A leucine in one of the helices sat at the heart of the site, offering a greasy surface with glycine-containing loops and acidic side chains nearby. It belonged to our target, a bacterial CRM domain-containing protein, and the binder facing it was a nanobody. Every structure and binding outcome here was predicted, and none was measured.

The target sequence: MHLTQSQLRHLRGLGHKLKPVVTVAGRGLTESVIEEIDSSVAHHELMKIKLNVGDRELRDQLLEELCQRLKLRLVQRVGNTALVFRRNPQRPRVELGK

The starting nanobody: QVQLVESGGGLVQAGGSLRLSCAASGSTSSIIAMGWYRQAPGKQRDFLAVIFTGGSTIYADSVKGRFTISRDNAKNTAYLQMNSLKVEDTAVYYCAAFLEPPRDSKYWGQGTQVTVSS

A model of the two together, with the target as the first chain:
Amino acid sequence: MHLTQSQLRHLRGLGHKLKPVVTVAGRGLTESVIEEIDSSVAHHELMKIKLNVGDRELRDQLLEELCQRLKLRLVQRVGNTALVFRRNPQRPRVELGK
Amino acid sequence: QVQLVESGGGLVQAGGSLRLSCAASGSTSSIIAMGWYRQAPGKQRDFLAVIFTGGSTIYADSVKGRFTISRDNAKNTAYLQMNSLKVEDTAVYYCAAFLEPPRDSKYWGQGTQVTVSS
Repeated sequence: MHLTQSQLRHLRGLGHKLKPVVTVAGRGLTESVIEEIDSSVAHHELMKIKLNVGDRELRDQLLEELCQRLKLRLVQRVGNTALVFRRNPQRPRVELGK
Repeated sequence: QVQLVESGGGLVQAGGSLRLSCAASGSTSSIIAMGWYRQAPGKQRDFLAVIFTGGSTIYADSVKGRFTISRDNAKNTAYLQMNSLKVEDTAVYYCAAFLEPPRDSKYWGQGTQVTVSS
């Protein structure tokens, strides 16, 4: 999904006060973690994920793989927290703006 | 403290296979993942694959389908099976071990040379 710079700025604003919904920890991308993120992003559309893994490069690899596998758009990354977006066309919740 | 010893490198013909091993010793109970990286001359160290203690894996796109990471948790040993090797795979291959948070704690092996000849 393509998001304009205006839409990305809008989503970052909406995400500013959100708290992480799911944590990815030392077990990595287990089936249960993937299912939890998939279900949660289908419900929320815009959500934060905490990557509770100490090494920065390993956090980056986890996030990249997660976004590829679940078709997530990375909106913002701050420290160990990533703001991600995926449209649910059957139940849209988040306004994208222009 | 964790020590990592790589083995299995060497000279191989293009199209061939090698299996790298990385044995971890020391305070290994804190290891949550082991991974493989490589560095060709004049290039940055590139991620190849990582395996978590629970068995989940992540691969770089450049090696998917050719390289397989596996782990023997009882031996604290990770393996990299490398098939269909190309000249471009020539590099020093490094093992890494990643420890439990909260801090960045990563240990590297000394590296093992892999040279693929045409």

Residues were numbered sequentially along each chain, without an antibody numbering scheme. That leucine was the target's Leu58, and the nanobody met it with Val50 and Phe52 from CDR2 and Phe98 from CDR3. To one side, CDR2 reached the target's loop around Arg27. To the other, the binder's Lys106 paired with the target's Asp55 and Glu57. Each round changed the current lead, the best design so far, and was judged against it.

The first round combined p.Val50Trp and p.Phe98Gln, and the result was expected to be a stronger binder. Valine in CDR2 had simply rested against the target's Leu58; tryptophan kept that contact and added a hydrogen bond to Gln61. Glutamine in CDR3 held the phenylalanine's contacts with the target's Asp55 and Leu58 and also reached its Gly54. The binder's framework Tyr37 gained hydrogen bonds to the target's Glu57 and Gln61, while its Ile32 eased away from Gly26. Both swaps plausibly suited a greasy patch with a polar rim, though neither could claim the credit alone. This became the current lead.

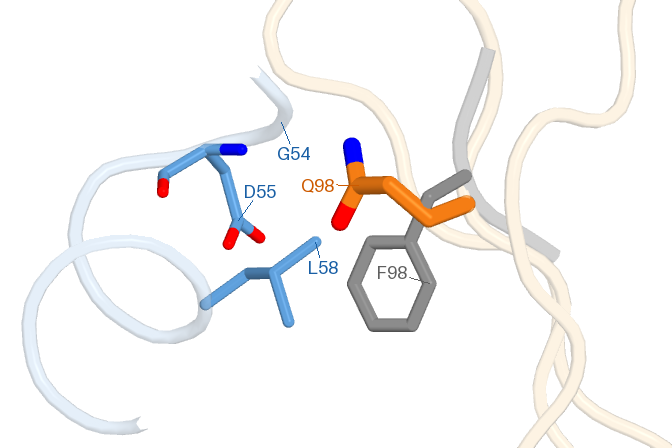
Here p.Phe98Gln is shown beside the target's Gly54, Asp55 and Leu58, with the old side chain gray, the new one orange and target residues blue. In every panel, a dashed line is a polar contact in that particular model; only those that persist from model to model count as bonds in the text.

Next came p.Thr57Gln with p.Ile58Trp, a variant expected to be a far weaker binder. In CDR2, Thr57 had made a backbone hydrogen bond to the target's Arg69, and Ile58 had nestled against its Gln61, Leu62 and Glu65. The variant could not be placed reliably on the target. Tryptophan may have been too bulky against that helix, but the glutamine could also have contributed.

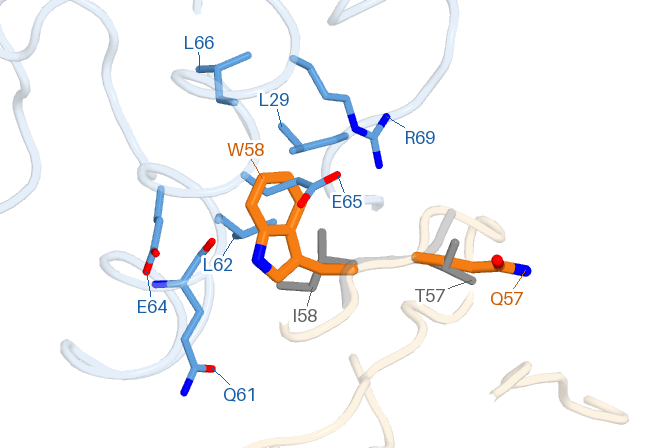
The swaps p.Thr57Gln and p.Ile58Trp are laid onto the earlier pose, near the target's Leu62, Glu65 and Arg69.

With p.Lys106Tyr alone, we again had what was expected to be a much weaker binder. The CDR3 lysine had formed salt bridges with the target's Asp55 and Glu57, and with tyrosine no dependable pose emerged. A neutral ring cannot offset those negative charges, which probably explained the loss.

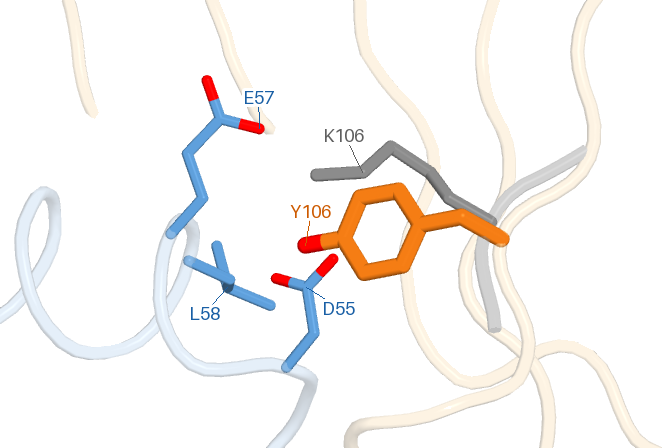
The swap p.Lys106Tyr is overlaid on the earlier pose, by the target's Asp55, Glu57 and Leu58.

The following round paired p.Trp50Glu with p.Tyr59Leu and was expected to yield a far weaker binder. Trp50 had covered the target's Leu58 and bonded to its Gln61, whereas the binder's Tyr59 had only grazed Glu65. The complex became uncertain. I suspected the glutamate, a negative charge set against a leucine on an already acidic helix, although it was not tried separately.

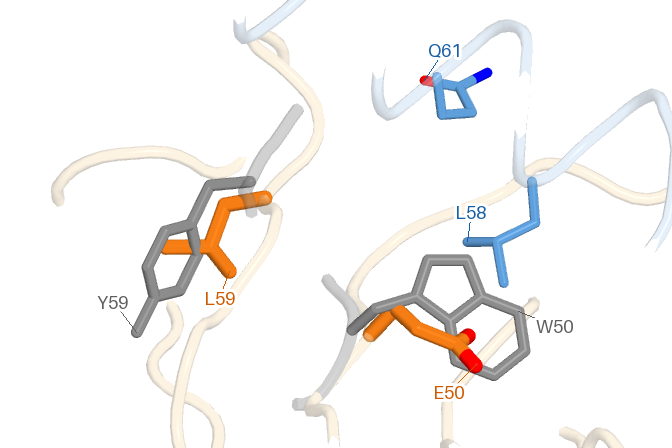
This view shows p.Trp50Glu and p.Tyr59Leu with the target's Leu58 and Gln61.

Then p.Gly54Ser and p.Pro101Glu went in together, giving a design expected to be a stronger binder. The CDR2 glycine had only brushed the target's Arg27. Serine settled against that residue and hydrogen-bonded to its backbone, a natural job for a small hydroxyl side chain. CDR3 position 101 had no lasting target contact as either proline or glutamate. The visible gain was therefore the serine's, but an indirect effect of the glutamate remained possible. Both were carried into the current lead.

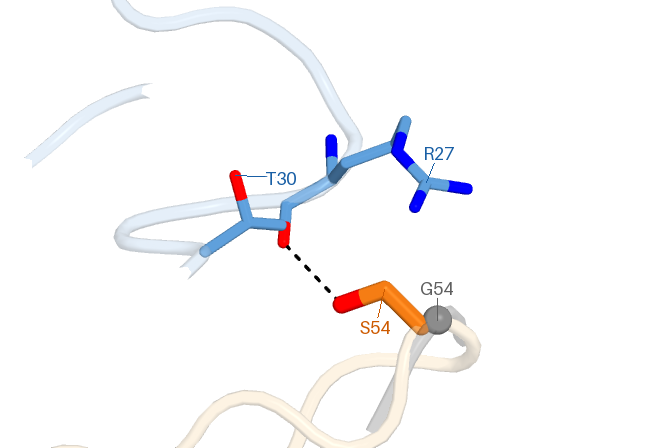
The swap p.Gly54Ser appears next to the target's Arg27 and Thr30.

The pair p.Ile32Val and p.Ile58Val was expected to make a far weaker binder. Ile32 in CDR1 had only skimmed the target's loops, while Ile58 by now lay against its Leu29, Gln61, Leu62 and Glu65. Each swap removed just one carbon, yet no trustworthy pose remained. A gap in the packing at binder position 58 seemed the likelier cause, though Ile32 might have helped shape its own loop.

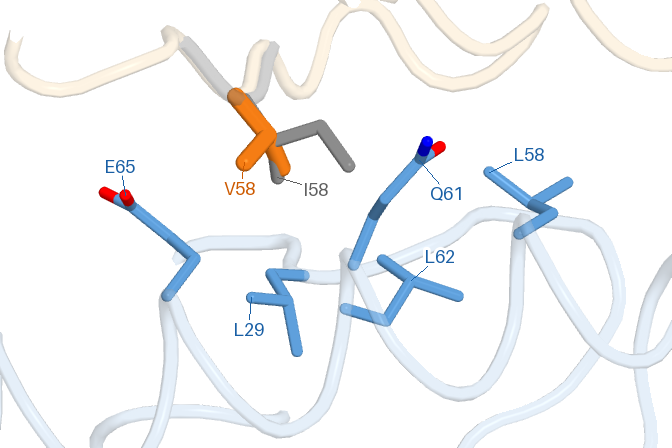
Here p.Ile58Val is superimposed on the earlier pose, among the target's Leu29, Gln61, Leu62 and Glu65.

After p.Lys106Arg, the nanobody was expected to be about as strong a binder as before. Arginine reproduced the lysine's salt bridges to the target's Asp55 and Glu57, although the binder's Gln98 lost its packing against Asp55. Set beside the tyrosine result, this suggested that charge mattered more than exact shape. The current lead kept its lysine.

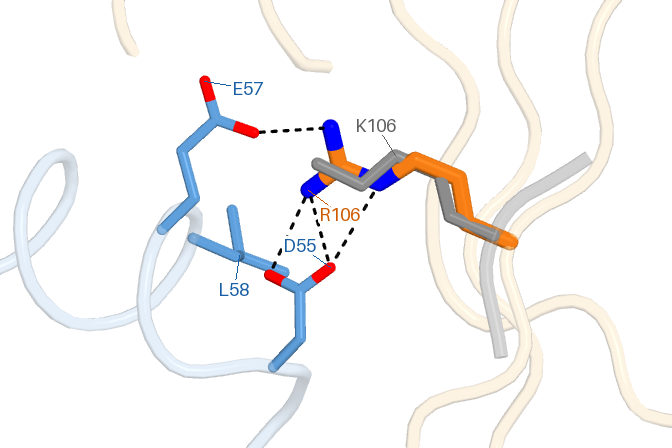
The swap p.Lys106Arg is drawn with the target's Asp55, Glu57 and Leu58.

Another single swap, p.Phe52Ser, was expected to leave a much weaker binder. The CDR2 phenylalanine had spanned the target's Arg27 and Gly28 in the loop and Leu58 and Leu62 in the helix. With serine, the prediction found no convincing arrangement. A small polar side chain presumably could not fill the space between them.

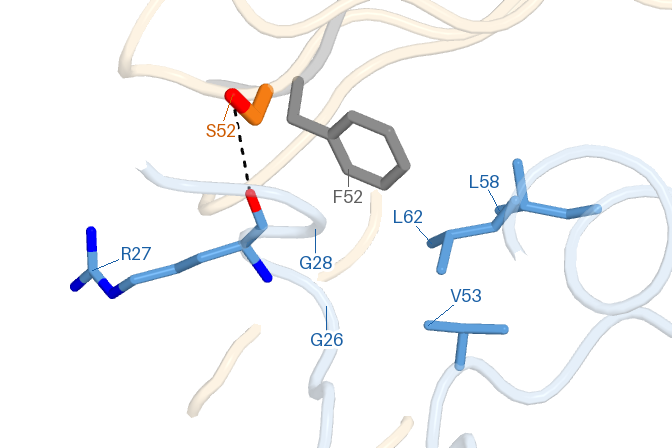
This close-up shows p.Phe52Ser near the target's Arg27, Gly28, Leu58 and Leu62.

We then had p.Trp50Val with p.Leu99Val, expected to be a weaker binder. The restored valine still touched the target's Leu58 but could not bond to its Gln61. The binder's Tyr37 also lost its hydrogen bonds to Glu57 and Gln61, and its Ser56 slipped off the target's Thr30. Since CDR3 position 99 made no consistent contact either way, this pointed to tryptophan supporting a wider polar network.

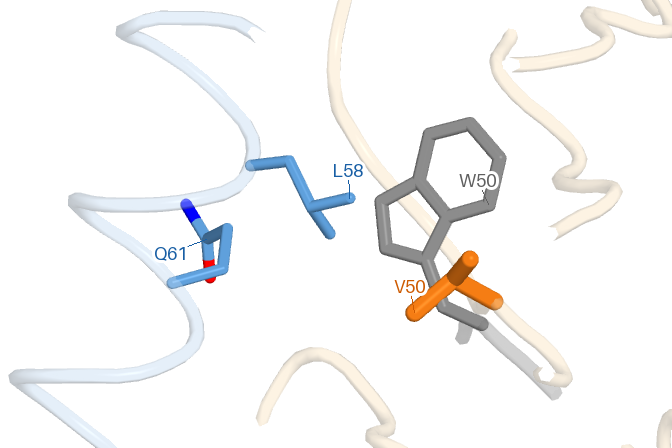
The swap p.Trp50Val is shown against the target's Leu58 and Gln61.

Combining p.Phe52Leu and p.Asp104Pro produced what was expected to be a far weaker binder. Leucine replaced the ring between the target's loop and helix, and proline replaced a CDR3 aspartate that had touched the target's Asp55 and formed a salt bridge with its Arg59. No reliable pose was found, and this round alone could not apportion the blame.

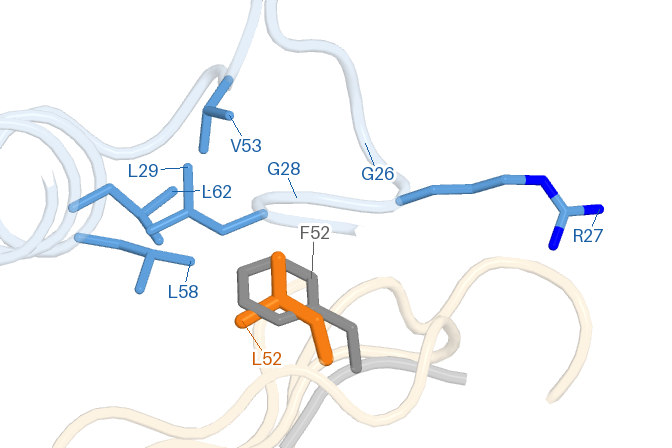
Here p.Phe52Leu appears with the target's Arg27, Gly28, Leu58 and Leu62.

When p.Phe52Leu came with p.Ser56Thr, a far weaker binder was again expected. The CDR2 serine had hydrogen-bonded to the backbone of the target's Arg27 and leaned on Thr30. Threonine retains a hydroxyl, yet the placement became unreliable. The shared leucine was the natural suspect, being greasy but lacking a broad, flat face, though threonine's extra methyl might also have crowded the loop.

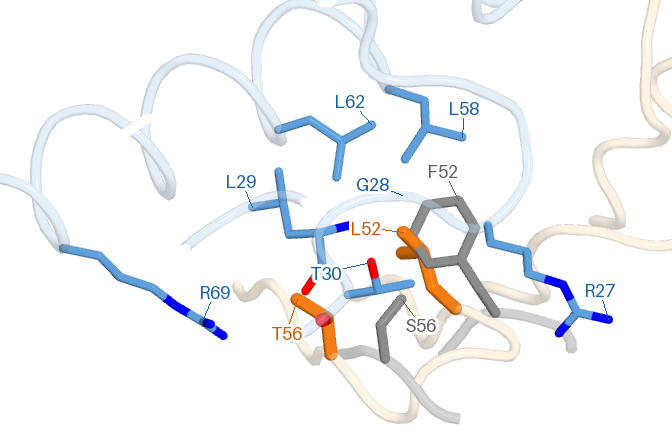
The swaps p.Phe52Leu and p.Ser56Thr are drawn near the target's Arg27, Thr30, Leu58 and Leu62.

The next round restored starting residues through p.Ser54Gly and p.Gln98Phe, and the design was expected to be a much weaker binder. Glycine gave up the serine's hold on the target's Arg27. Gln98 had been hydrogen-bonding to both the side chain and backbone of the target's Asp55; phenylalanine could only lie against Val53, Asp55 and Leu58. The binder's Asp104 also lost its salt bridge to Arg59. Shedding these polar links together plausibly explained the drop.

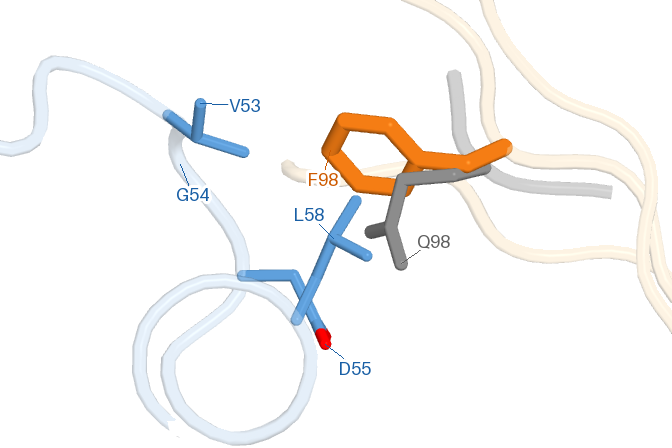
This view shows p.Gln98Phe beside the target's Val53, Gly54, Asp55 and Leu58.

With p.Phe52Glu and p.Ser56Met, the variant was expected to be a far weaker binder. Glutamate put a charge where the ring had met the target's leucines, and methionine removed the hydroxyl that had bonded to its Arg27 backbone. Either could have accounted for the absence of a credible pose.

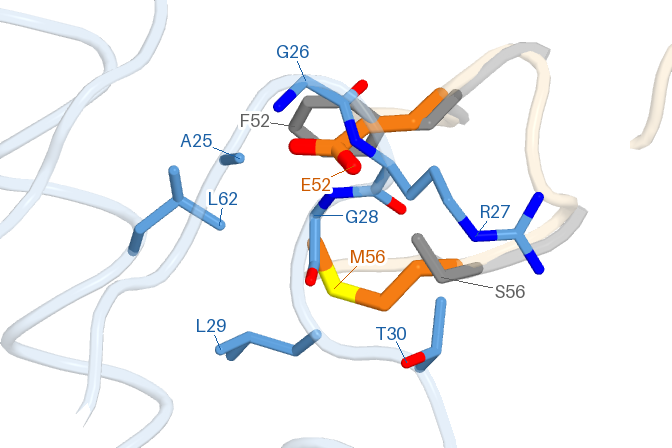
The swaps p.Phe52Glu and p.Ser56Met are laid onto the earlier pose, by the target's Arg27, Gly28, Thr30 and Leu62.

A much weaker binder was also expected from p.Ile32Gly with p.Ser54Lys. Ile32 had made only glancing contacts, while Ser54 had bonded to the target's Arg27, and the variant had no well-defined pose. Lysine may have been repelled by that arginine, or glycine may have loosened CDR1.

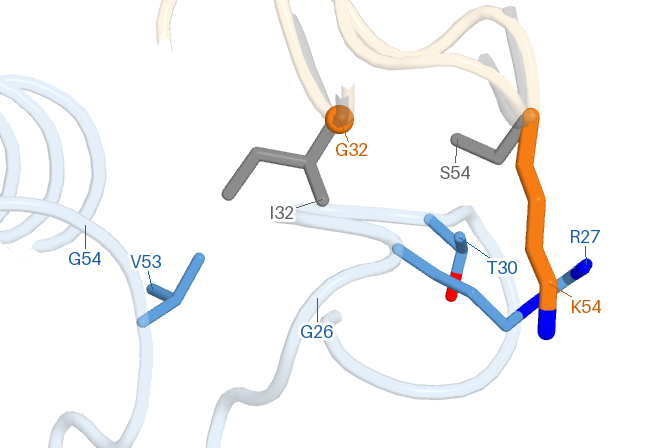
Here p.Ile32Gly and p.Ser54Lys are overlaid on the earlier pose, near the target's Gly26, Arg27 and Val53.

Then p.Asp104Pro was tried by itself, and it was expected to be a stronger binder. It surrendered the salt bridge to the target's Arg59 but packed against the target's Gly54 as well as Asp55. The binder's Glu100 gained a hydrogen bond to the backbone of that glycine, while Gln98 drew away from it. The binder's Asp61 also no longer sat close to the like-charged Glu64 of the target. Proline may have stiffened CDR3 usefully while removing a negative charge beside Asp55. This became the current lead, and it implicated Leu52 in the earlier pairing.

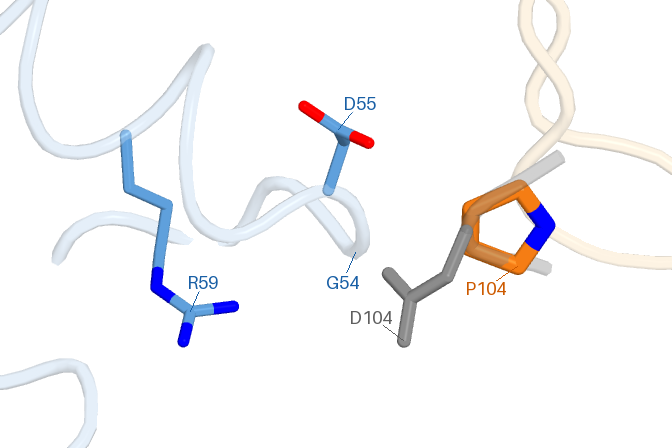
The swap p.Asp104Pro is shown with the target's Gly54, Asp55 and Arg59.

Putting p.Ser54Gly together with p.Lys106Arg gave a design expected to be an about equally strong binder. Glycine lost the hydrogen bond to the target's Arg27, while arginine preserved the salt bridges to Asp55 and Glu57. The binder's Pro104 left Asp55, and its Asp61 approached the target's Glu64 again. The contacts did not explain why this cost nothing overall. Ser54 appeared dispensable here, hinting that Gln98 had mattered more in the earlier double reversal. The current lead stayed unchanged.

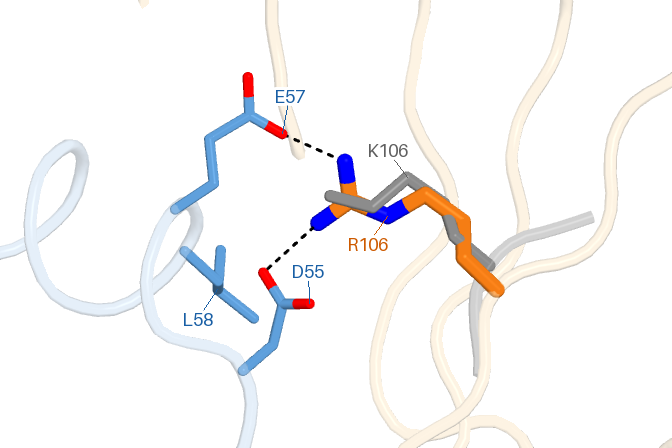
Here p.Lys106Arg is drawn beside the target's Asp55, Glu57 and Leu58.

The swap p.Ile58Thr was expected to give a far weaker binder. Isoleucine had fitted against the target's Leu29, Gln61, Leu62 and Glu65, and threonine, shorter and more polar, left the pose unresolved. Together with the valine and tryptophan variants, this suggested a spot demanding both hydrophobicity and the proper size.

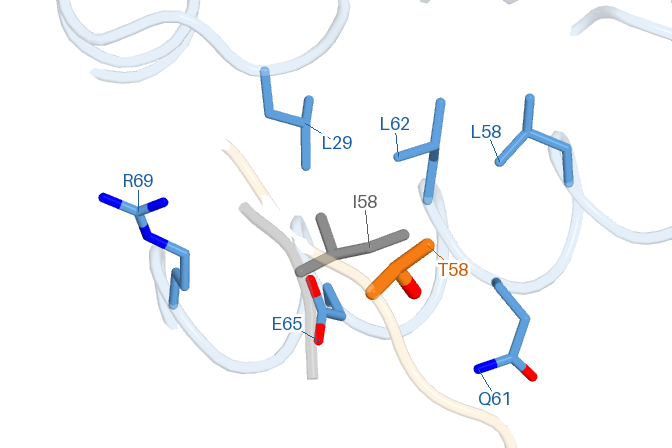
This close-up shows p.Ile58Thr among the target's Leu29, Gln61, Leu62 and Glu65.

The best design overall thus carried p.Val50Trp, p.Gly54Ser, p.Phe98Gln, p.Pro101Glu and p.Asp104Pro. It had a confidently modelled interface and was expected to be a far stronger binder than the starting nanobody.

Its sequence: QVQLVESGGGLVQAGGSLRLSCAASGSTSSIIAMGWYRQAPGKQRDFLAWIFTSGSTIYADSVKGRFTISRDNAKNTAYLQMNSLKVEDTAVYYCAAQLEEPRPSKYWGQGTQVTVSS

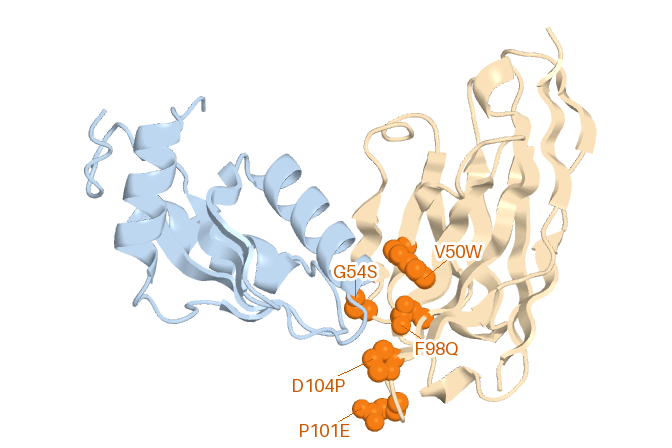
The whole final complex is shown with the target pale blue, the binder pale orange and side chains that differ from the start as orange spheres.

So what did this target want? The predictions favored a closely fitted hydrophobic core over its Leu29, Leu58 and Leu62, supplied by the binder's Trp50, Phe52 and Ile58, with the tryptophan and framework Tyr37 also bonding to the target's Gln61. Around that core, they favored a positive charge at binder position 106, lysine or arginine, facing Asp55 and Glu57, with polar Gln98 and compact Pro104 beside the target's Asp55 loop. Small serines at binder positions 54 and 56 suited the Arg27 backbone, although glycine could serve at 54.

The predictions disfavored losing the ring at binder position 52, making position 58 smaller or more polar, and removing the charge at 106. On the less certain evidence of paired swaps, they also argued against acids in the core, extra bulk at 58, long side chains beside the target's Arg27, and trimming the binder's Ile32.